Side chain changes in a minibinder for ribosome-binding factor A

The target is ribosome-binding factor A from Lactococcus lactis subsp. cremoris.

Target sequence: MGNSFRSDRVAVEIQREINDILRNKVRDPRVQDVNITDVQLTGDLSQATVYYSLLSNLASDNEKAATALKKATGLFKSELAKRMTIFKIPDLTFAKDESVEYGSKIDEILTWA

Starting minibinder sequence: SNEEERKQKTIYKLQDINNALYAMIKFYKKEAKEEGSKEAKEIAEKLEEIYHKIIELIKELKQ

Computed backbone of the complex, before any changes:
């Protein structure tokens, strides 16, 4: 009906706002180089997968970033509630975006499937 | 320092540019698949090259 179109608009806004929150409100050094590359929402807008990238390819840095992002989830939800006009802020799950850290992985996400 | 702050602001802007490039790459790759457009595929590939060059510049600024 319009869910995918509305969910796309909300996903773009969440991506933009989470990047801003990371830059201005989160001081944890483990997320200093984190960039939010994509957000995918469920059709009912109840859940968001927030994809992030790091400059480092070290597994320990990836684990540190994932831990810090998970610990900051409450801050992200609280800040999003102040900034967005949606009725309910989706549950946030962070996932590493493998497509940007390993060469042409963007092709694998965007093509064929 | 002021230099470190300028570098960090530059890095944020480069990330924002790359996020816009990522969205455009997704759009053109979808169009290439759905429409069979060779032109859209070529545009997406060129945008992807720029995307990765910006990543390299960000890495250099962080050194």
């Amino acid at each position: 009906m319009g869910n995918s179109f509305r969910s796309d608009r909300v996903a773009v806004e969440i991506q933009r706002e989470i990047n801003d929150i990371l830059r201005n409100k989160v001081r944890d050094p483990r997320v200093q180089d984190v960039n939010i590359t994509d957000v995918q929402l469920t059709g009912d807008l109840s859940q968001a997968t927030v994809y992030y990238s790091l400059l480092s390819n070290l597994a320990s840095d990836n684990e540190k970033a994932a831990t810090a992002l998970k610990k900051a989830t409450g801050l992200f939800k609280s800040e999003l509630a102040k900034r967005m006009t949606i009725f309910k802020i989706p549950d946030l799950t962070f996932a590493k975006d493998e497509s940007v850290e390993y060469g042409s992985k963007i092709d694998e996400i965007l093509t064929w499937a | 320092s002021n230099e470190e702050e300028r570098k960090q602001k530059t890095i944020y802007k480069l990330q924002d540019i790359n996020n816009a490039l990522y969205a455009m790459i997704k759009f053109y790759k979808k169009e290439a698949k759905e429409e069979g457009s060779k032109e859209a595929k070529e545009i997406a590939e060129k945008l992807e090259e720029i995307y990765h060059k910006i990543i390299e510049l960000i890495k250099e600024l962080k050194q």

Every structure and outcome here is a computed prediction, not a laboratory measurement.

Is tryptophan in place of the binder's Tyr12 likely to hurt the interaction? In the starting design, this tyrosine sits on the first helix and rests against the target's Arg23.

Prediction: No, it should help. Trp12 also lies against Arg23, and its broader ring may give the flat, charged end of the arginine more surface to rest on. This variant becomes the current lead.

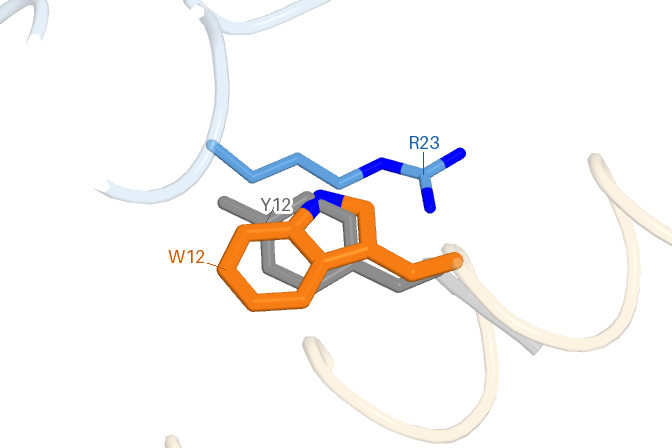
Tryptophan in place of Tyr12 beside the target's Arg23, with the old side chain in gray, the new one in orange and target residues in blue. Each close-up shows one of several predicted models, with close polar atoms joined by dashes; the text follows the consensus of the predictions, so the two can differ.

Is a variant with phenylalanine in place of Trp12, lysine in place of Tyr22 and isoleucine in place of Glu56 predicted to bind better than the current lead? Trp12 touches the target's Arg23. Tyr22, further along the first helix, meets the target's Thr37, Asp97 and Val100 and hydrogen-bonds to Asp97 and Ser99. Glu56, on the second helix, has no lasting contact.

Prediction: No, it is expected to bind less well. Phe12 keeps Arg23, Ile56 finds no partner, and the binder shifts position. Lys22 forms a salt bridge with Asp97 and a hydrogen bond with Ser99, which may not repay the lost ring packing, though the changes cannot be judged separately.

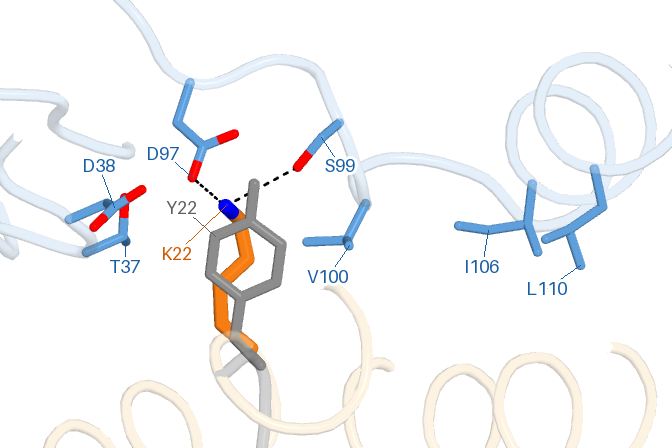
Lysine in place of Tyr22, with target residues including Thr37, Asp97, Ser99 and Val100.

Does threonine in place of the binder's Asn19 damage the interface? From the middle of the first helix, this asparagine hydrogen-bonds to the target's Asn35 and to the backbone of its Ile36.

Prediction: Yes, modelled binding suffers badly, and the binder can no longer be placed reliably. Hydrogen bonds to a strand's backbone demand precise geometry, and the shorter, branched threonine probably cannot match the reach of the amide.

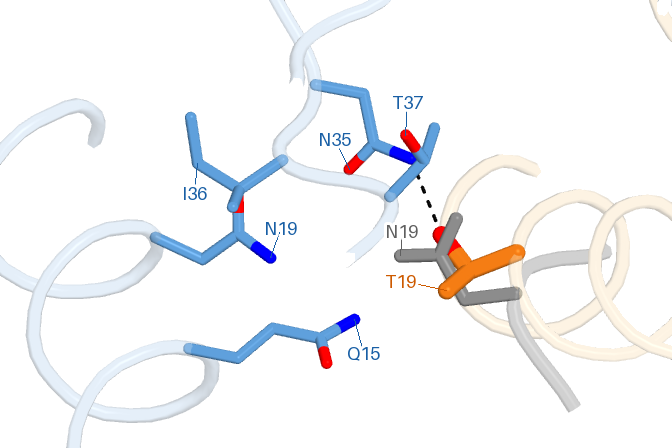
Threonine in place of the binder's Asn19, with target residues including Asn35, Ile36 and Thr37.

Is arginine in place of Ile58 likely to weaken the interaction? This second-helix isoleucine leans on Leu55, in a loop of the target.

Prediction: Yes, a large loss is expected, with no dependable picture of the complex. Arginine may be too long for this spot, or its charge may be poorly accommodated beside a leucine.

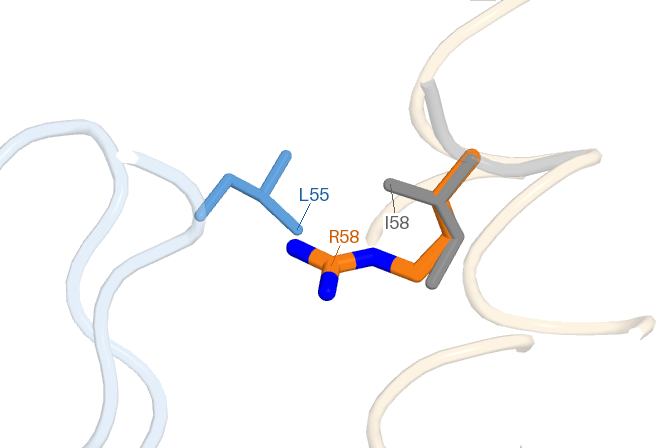
Arginine in place of Ile58 near the target's Leu55, overlaid on the current lead's pose.

Is leucine in place of Lys26 expected to make a better binder than the current lead? The lysine, on the first helix, forms a salt bridge with the target's Asp38.

Prediction: No, it is predicted to be far poorer, and where it would sit is uncertain. Leucine suits a helix but offers nothing to a carboxylate, so the charge pair looks like an important anchor.

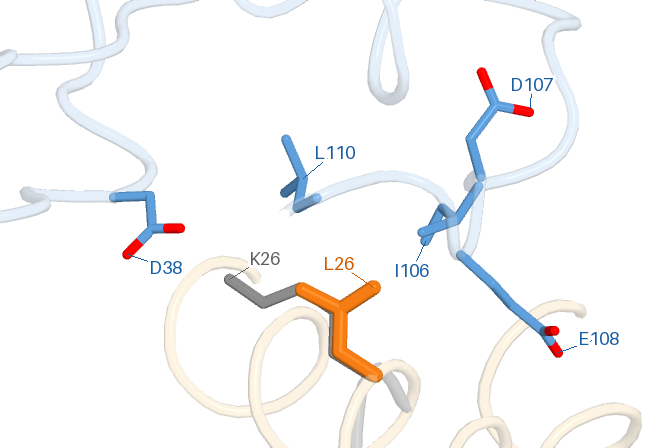
Leucine in place of Lys26, overlaid on the current lead's pose, with target residues including Asp38, Ile106 and Asp107.

Do histidine in place of Gln15, tryptophan in place of Glu48 and leucine in place of Glu56 damage the interface? The binder's Gln15, on the first helix, hydrogen-bonds to the target's Arg23 and touches its Asn35. On the second helix, Glu48 lies against the target's Ile106, while Glu56 has no regular partner.

Prediction: Yes, computed binding falls sharply, and no convincing arrangement emerges. Histidine may miss the glutamine's contacts, or tryptophan may crowd Ile106, but neither idea is tested alone.

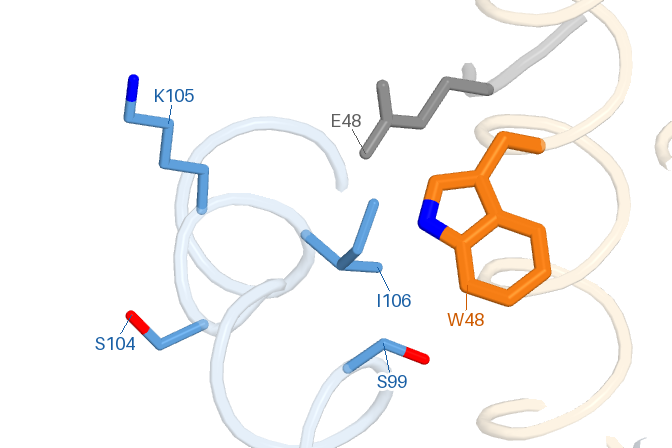
Tryptophan in place of Glu48, with the target's Ser99, Ser104, Lys105 and Ile106.

Is glutamate in place of the binder's Ile55 likely to hurt the interaction? In the current lead, this second-helix residue sits against the target's Tyr102.

Prediction: Yes, it is expected to hurt a great deal, leaving the binder without a clear placement. A likely reason is that glutamate brings a charge into nonpolar packing, where shedding water is costly.

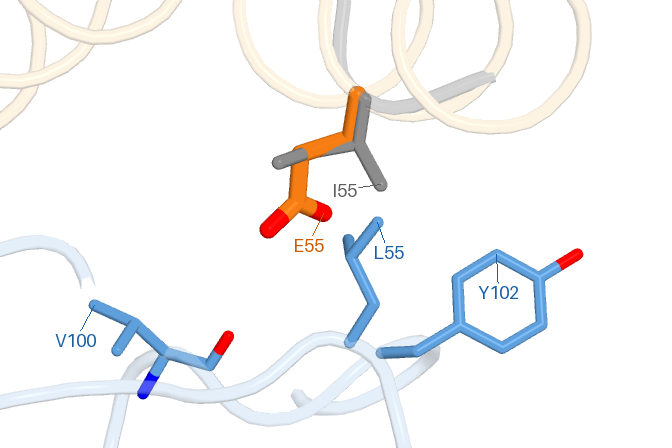
Glutamate in place of Ile55, overlaid on the current lead's pose, with the target's Leu55, Val100 and Tyr102.

Is a binder with isoleucine in place of Gln15, methionine in place of Lys33 and proline in place of Glu48 expected to be better than the current lead? Gln15 contacts the target's Arg23 and Asn35, and Glu48 its Ile106. Lys33, late in the first helix, has no stable contact in the current lead.

Prediction: No, its predicted binding is much poorer, and its contacts cannot be read with confidence. Proline is a natural suspect because it interrupts a helix's backbone hydrogen bonding, but the other changes may contribute.

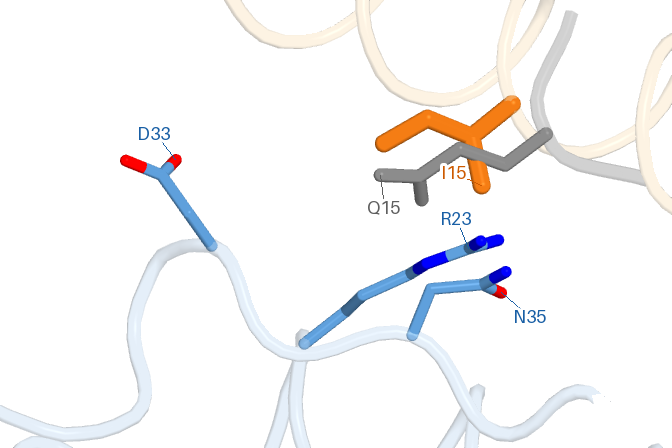
Isoleucine in place of the binder's Gln15, with the target's Arg23, Asp33 and Asn35.

Does isoleucine in place of Lys30 damage the interface? This first-helix lysine makes no consistent contact with the target.

Prediction: Yes, binding is expected to suffer. Ile30 reaches the target's Leu110, while the binder's Tyr22 loses the target's Thr37 and picks up its Ile109. The added nonpolar contact may come at the price of disturbing how Tyr22 sits.

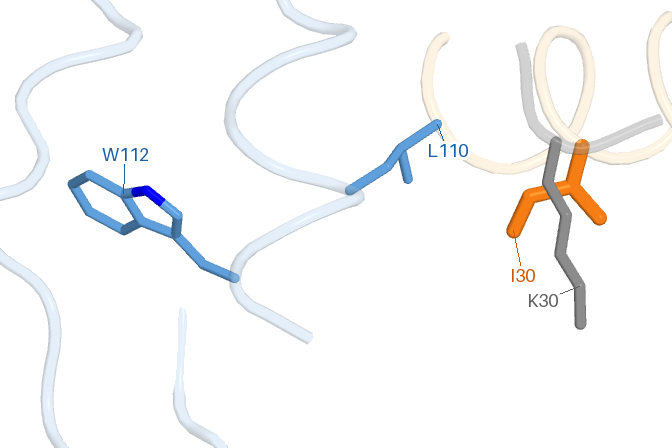
Isoleucine in place of Lys30, with the target's Leu110 and Trp112.

Are valine in place of Ile25, glutamine in place of Lys29 and aspartate in place of Glu48 likely to hurt the interaction? In the current lead, the first-helix residues Ile25 and Lys29 have no firm hold on the target, while Glu48 touches its Ile106.

Prediction: Yes, the modelled interaction weakens. None of the new side chains keeps a target contact, and the binder moves. The shorter aspartate may fall short of Ile106, although its share of the loss is unknown.

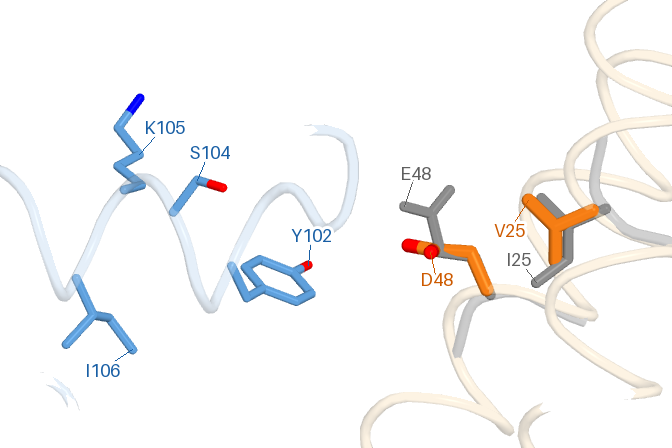
Aspartate in place of Glu48 and valine in place of Ile25, with the target's Tyr102, Ser104, Lys105 and Ile106.

Do phenylalanine in place of Tyr22, glutamine in place of Lys30 and glutamine in place of Glu48 improve on the current lead? Tyr22 lies among the target's Thr37, Asp97 and Val100, hydrogen-bonding to Asp97 and Ser99. Glu48 meets the target's Ile106, and Lys30 has no settled partner.

Prediction: No, this is computed to be a poorer binder. It sits differently, with Phe22 touching only Val100, Gln48 just grazing Ile106 and Gln30 still unengaged. The missing tyrosine hydroxyl is one plausible cause.

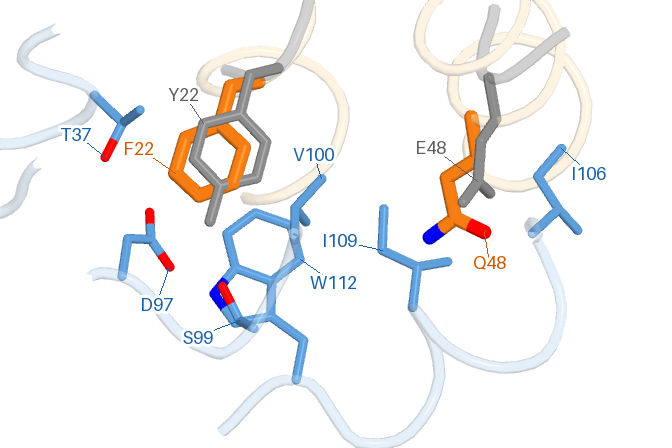
Phenylalanine in place of Tyr22 and glutamine in place of Glu48, with target residues including Asp97, Ser99, Val100 and Ile106.

Do phenylalanine in place of Tyr22, arginine in place of Lys29 and tryptophan in place of Tyr51 damage the interface? Tyr22 engages the target's Thr37, Asp97, Ser99 and Val100. Tyr51 touches that same valine from the second helix, and Lys29 lacks a lasting contact.

Prediction: Yes, predicted binding suffers greatly. The binder is displaced, leaving Phe22 against Ser99, Trp51 against Val100 and Arg29 without a partner. Removing the hydroxyl at position 22 while enlarging a nearby ring may spoil the fit around Val100.

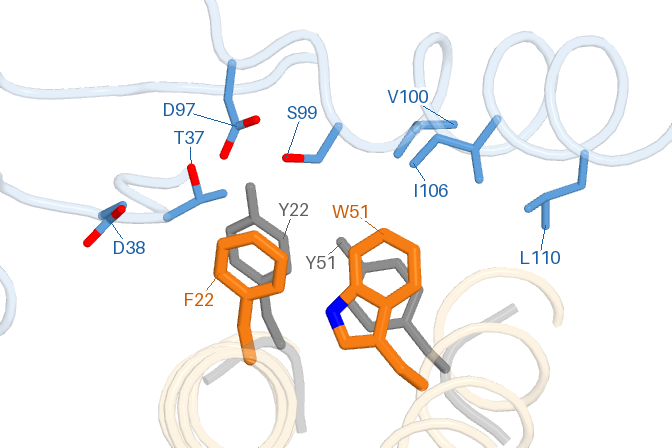
Phenylalanine in place of Tyr22 and tryptophan in place of Tyr51, with target residues including Thr37, Asp97, Ser99 and Val100.

Are methionine in place of Gln15, isoleucine in place of Leu21 and phenylalanine in place of Ile55 likely to hurt the interaction? The binder's Gln15 hydrogen-bonds to the target's Arg23 and touches its Asn35, while Ile55 meets its Tyr102. Leu21, on the first helix, has no regular target contact.

Prediction: No, together they are expected to help. Met15 lies against the target's Asn35 and Leu55, and Phe55 joins it on that leucine, although the binder's Tyr22 loses its hydrogen bond to the target's Ser99. Covering the leucine from both helices may explain the gain, but no single change can claim it. All three are carried into the current lead.

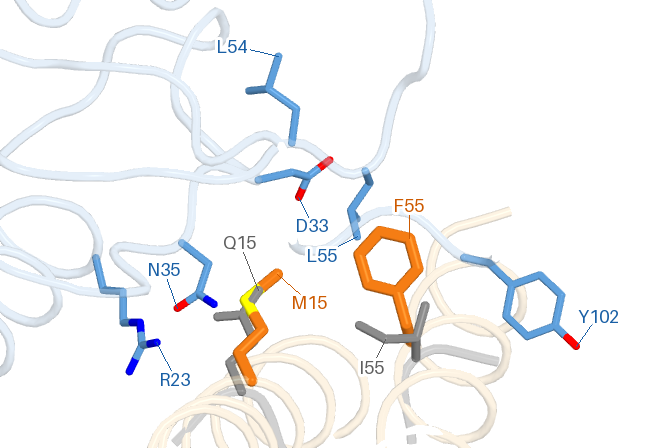
Methionine in place of Gln15 and phenylalanine in place of Ile55, with target residues including Arg23, Asn35, Leu55 and Tyr102.

Is the variant with glutamine in place of Ile58 expected to be a better binder than the current lead? The isoleucine still rests on the target's Leu55.

Prediction: Yes, it is predicted to bind better, and it becomes the current lead. Gln58 keeps the contact with Leu55. Elsewhere, the binder's Gln8 now touches the target's Gln32 and hydrogen-bonds to its Asp33, and the binder's Trp12 hydrogen-bonds to the backbone of Gln32. Glutamine, uncharged and shorter than the arginine tried earlier, may let this end of the binder settle against that loop.

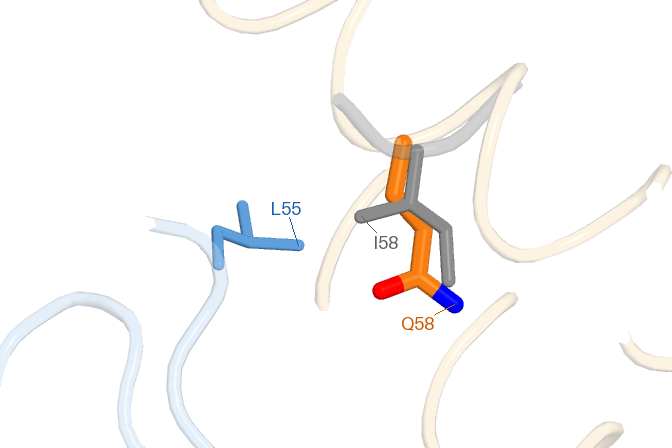
Glutamine in place of Ile58, with the target's Leu55.

Does phenylalanine in place of Tyr22, on its own, damage the interface? In the current lead, the tyrosine touches the target's Thr37, Asp97 and Val100, and hydrogen-bonds to Asp97 and, once again, Ser99.

Prediction: Yes, modelled binding declines. Phe22 rests against the target's Ser99 and Ile106 without hydrogen bonding. The binder gains a hydrogen bond from Gln8 to the target's Gln32, packing from Ile25 to its Ile106 and a salt bridge from Lys29 to its Asp107, yet these do not compensate. Since only the hydroxyl is removed, its bonding probably helps hold the ring in place.

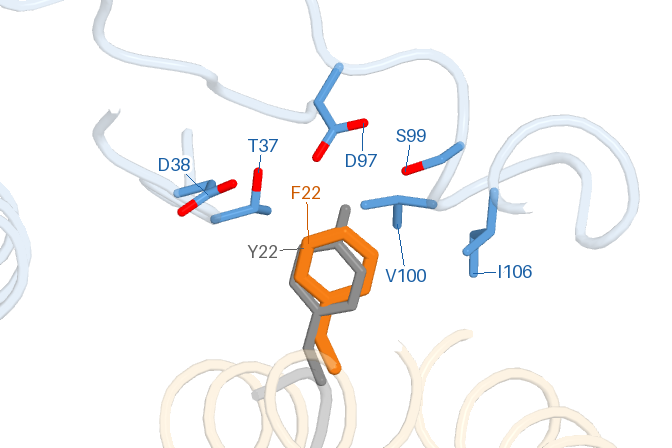
Phenylalanine in place of Tyr22, with target residues including Asp97, Ser99, Val100 and Ile106.

Are leucine in place of Met15, methionine in place of Lys26 and glycine in place of Lys62 likely to weaken the interaction? Met15 touches the target's Asp33, Asn35 and Leu55, and Lys26 pairs with its Asp38. Lys62, at the end of the second helix, lies against the target's Asp33 and Leu55, with a salt bridge to Asp33 and a hydrogen bond to Gln32.

Prediction: Yes, the expected loss is severe, and no trustworthy complex emerges. Neither methionine nor glycine can form a salt bridge. That fits the earlier result with leucine at position 26, though any of these changes could contribute.

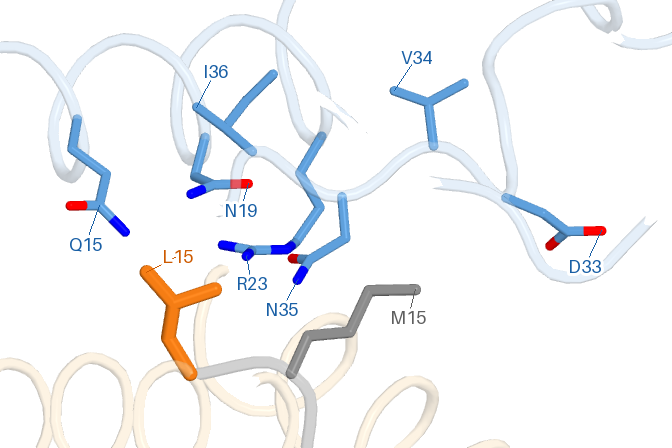
Leucine in place of Met15, with target residues including Arg23, Asp33 and Asn35.

Is tyrosine in place of Gln8 predicted to give a better binder than the current lead? Early in the first helix, this glutamine touches the target's Gln32 and hydrogen-bonds to its Asp33.

Prediction: No, it is computed to be poorer. Tyr8 still touches Gln32 and hydrogen-bonds to it and to Asp33, but the binder's Trp12 and Lys62 lose their hydrogen bonds to Gln32. The bulkier ring may engage the loop at their expense.

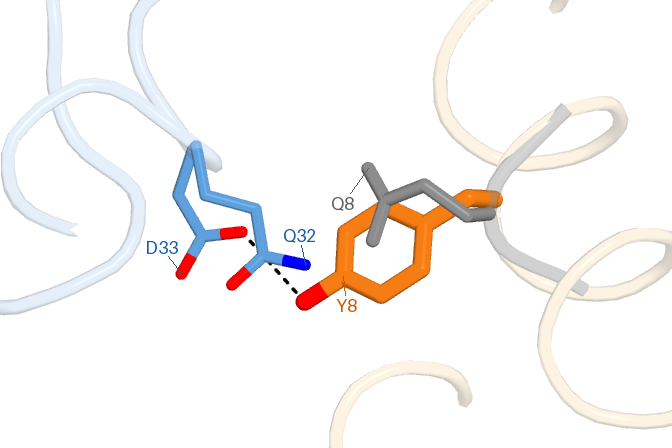
Tyrosine in place of Gln8, with the target's Gln32 and Asp33.

The best design overall has tryptophan in place of Tyr12, methionine in place of Gln15, isoleucine in place of Leu21, phenylalanine in place of Ile55 and glutamine in place of Ile58. It is predicted to bind far better than the starting design, with a confidently modelled interface.

Its sequence: SNEEERKQKTIWKLMDINNAIYAMIKFYKKEAKEEGSKEAKEIAEKLEEIYHKIFELQKELKQ

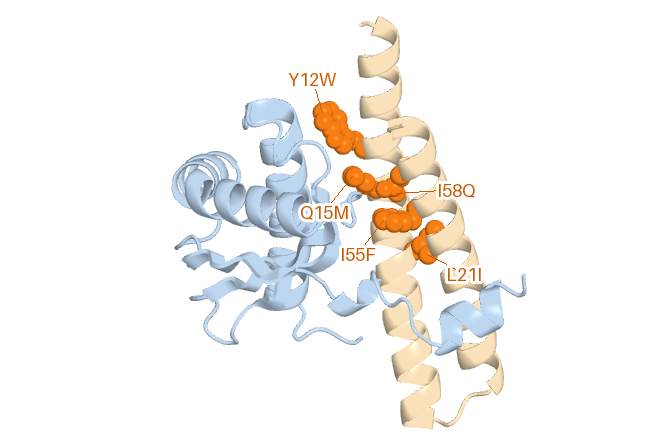
The whole final complex, with the target in pale blue, the binder in pale orange and the side chains that differ from the start as orange spheres.

Against this target, the predictions favor polar anchors along the binder's first helix. These are asparagine at 19 for the target's Asn35 and Ile36 backbone, lysine at 26 for its Asp38, and tyrosine at 22, with the ring against its Thr37 and Val100 and the hydroxyl toward Asp97 and Ser99. The target's Arg23 is met by tryptophan at 12 and by a salt bridge from the binder's Asp16, which no variant tests.

Around the target's Leu55, the predictions favor uncharged packing: glutamine at 58, plus methionine at 15 and phenylalanine at 55, a pair supported only together with isoleucine at 21. The binder's Gln8 and Lys62 supply polar partners for the target's Gln32 and Asp33, and the binder's Tyr51 helps cover Val100.

The predictions argue against threonine at 19, a nonpolar residue at 26, glutamate at 55, arginine at 58 and removing the hydroxyl at 22. They also discourage isoleucine at 30 and tyrosine at 8, where a new contact comes with the loss of existing ones.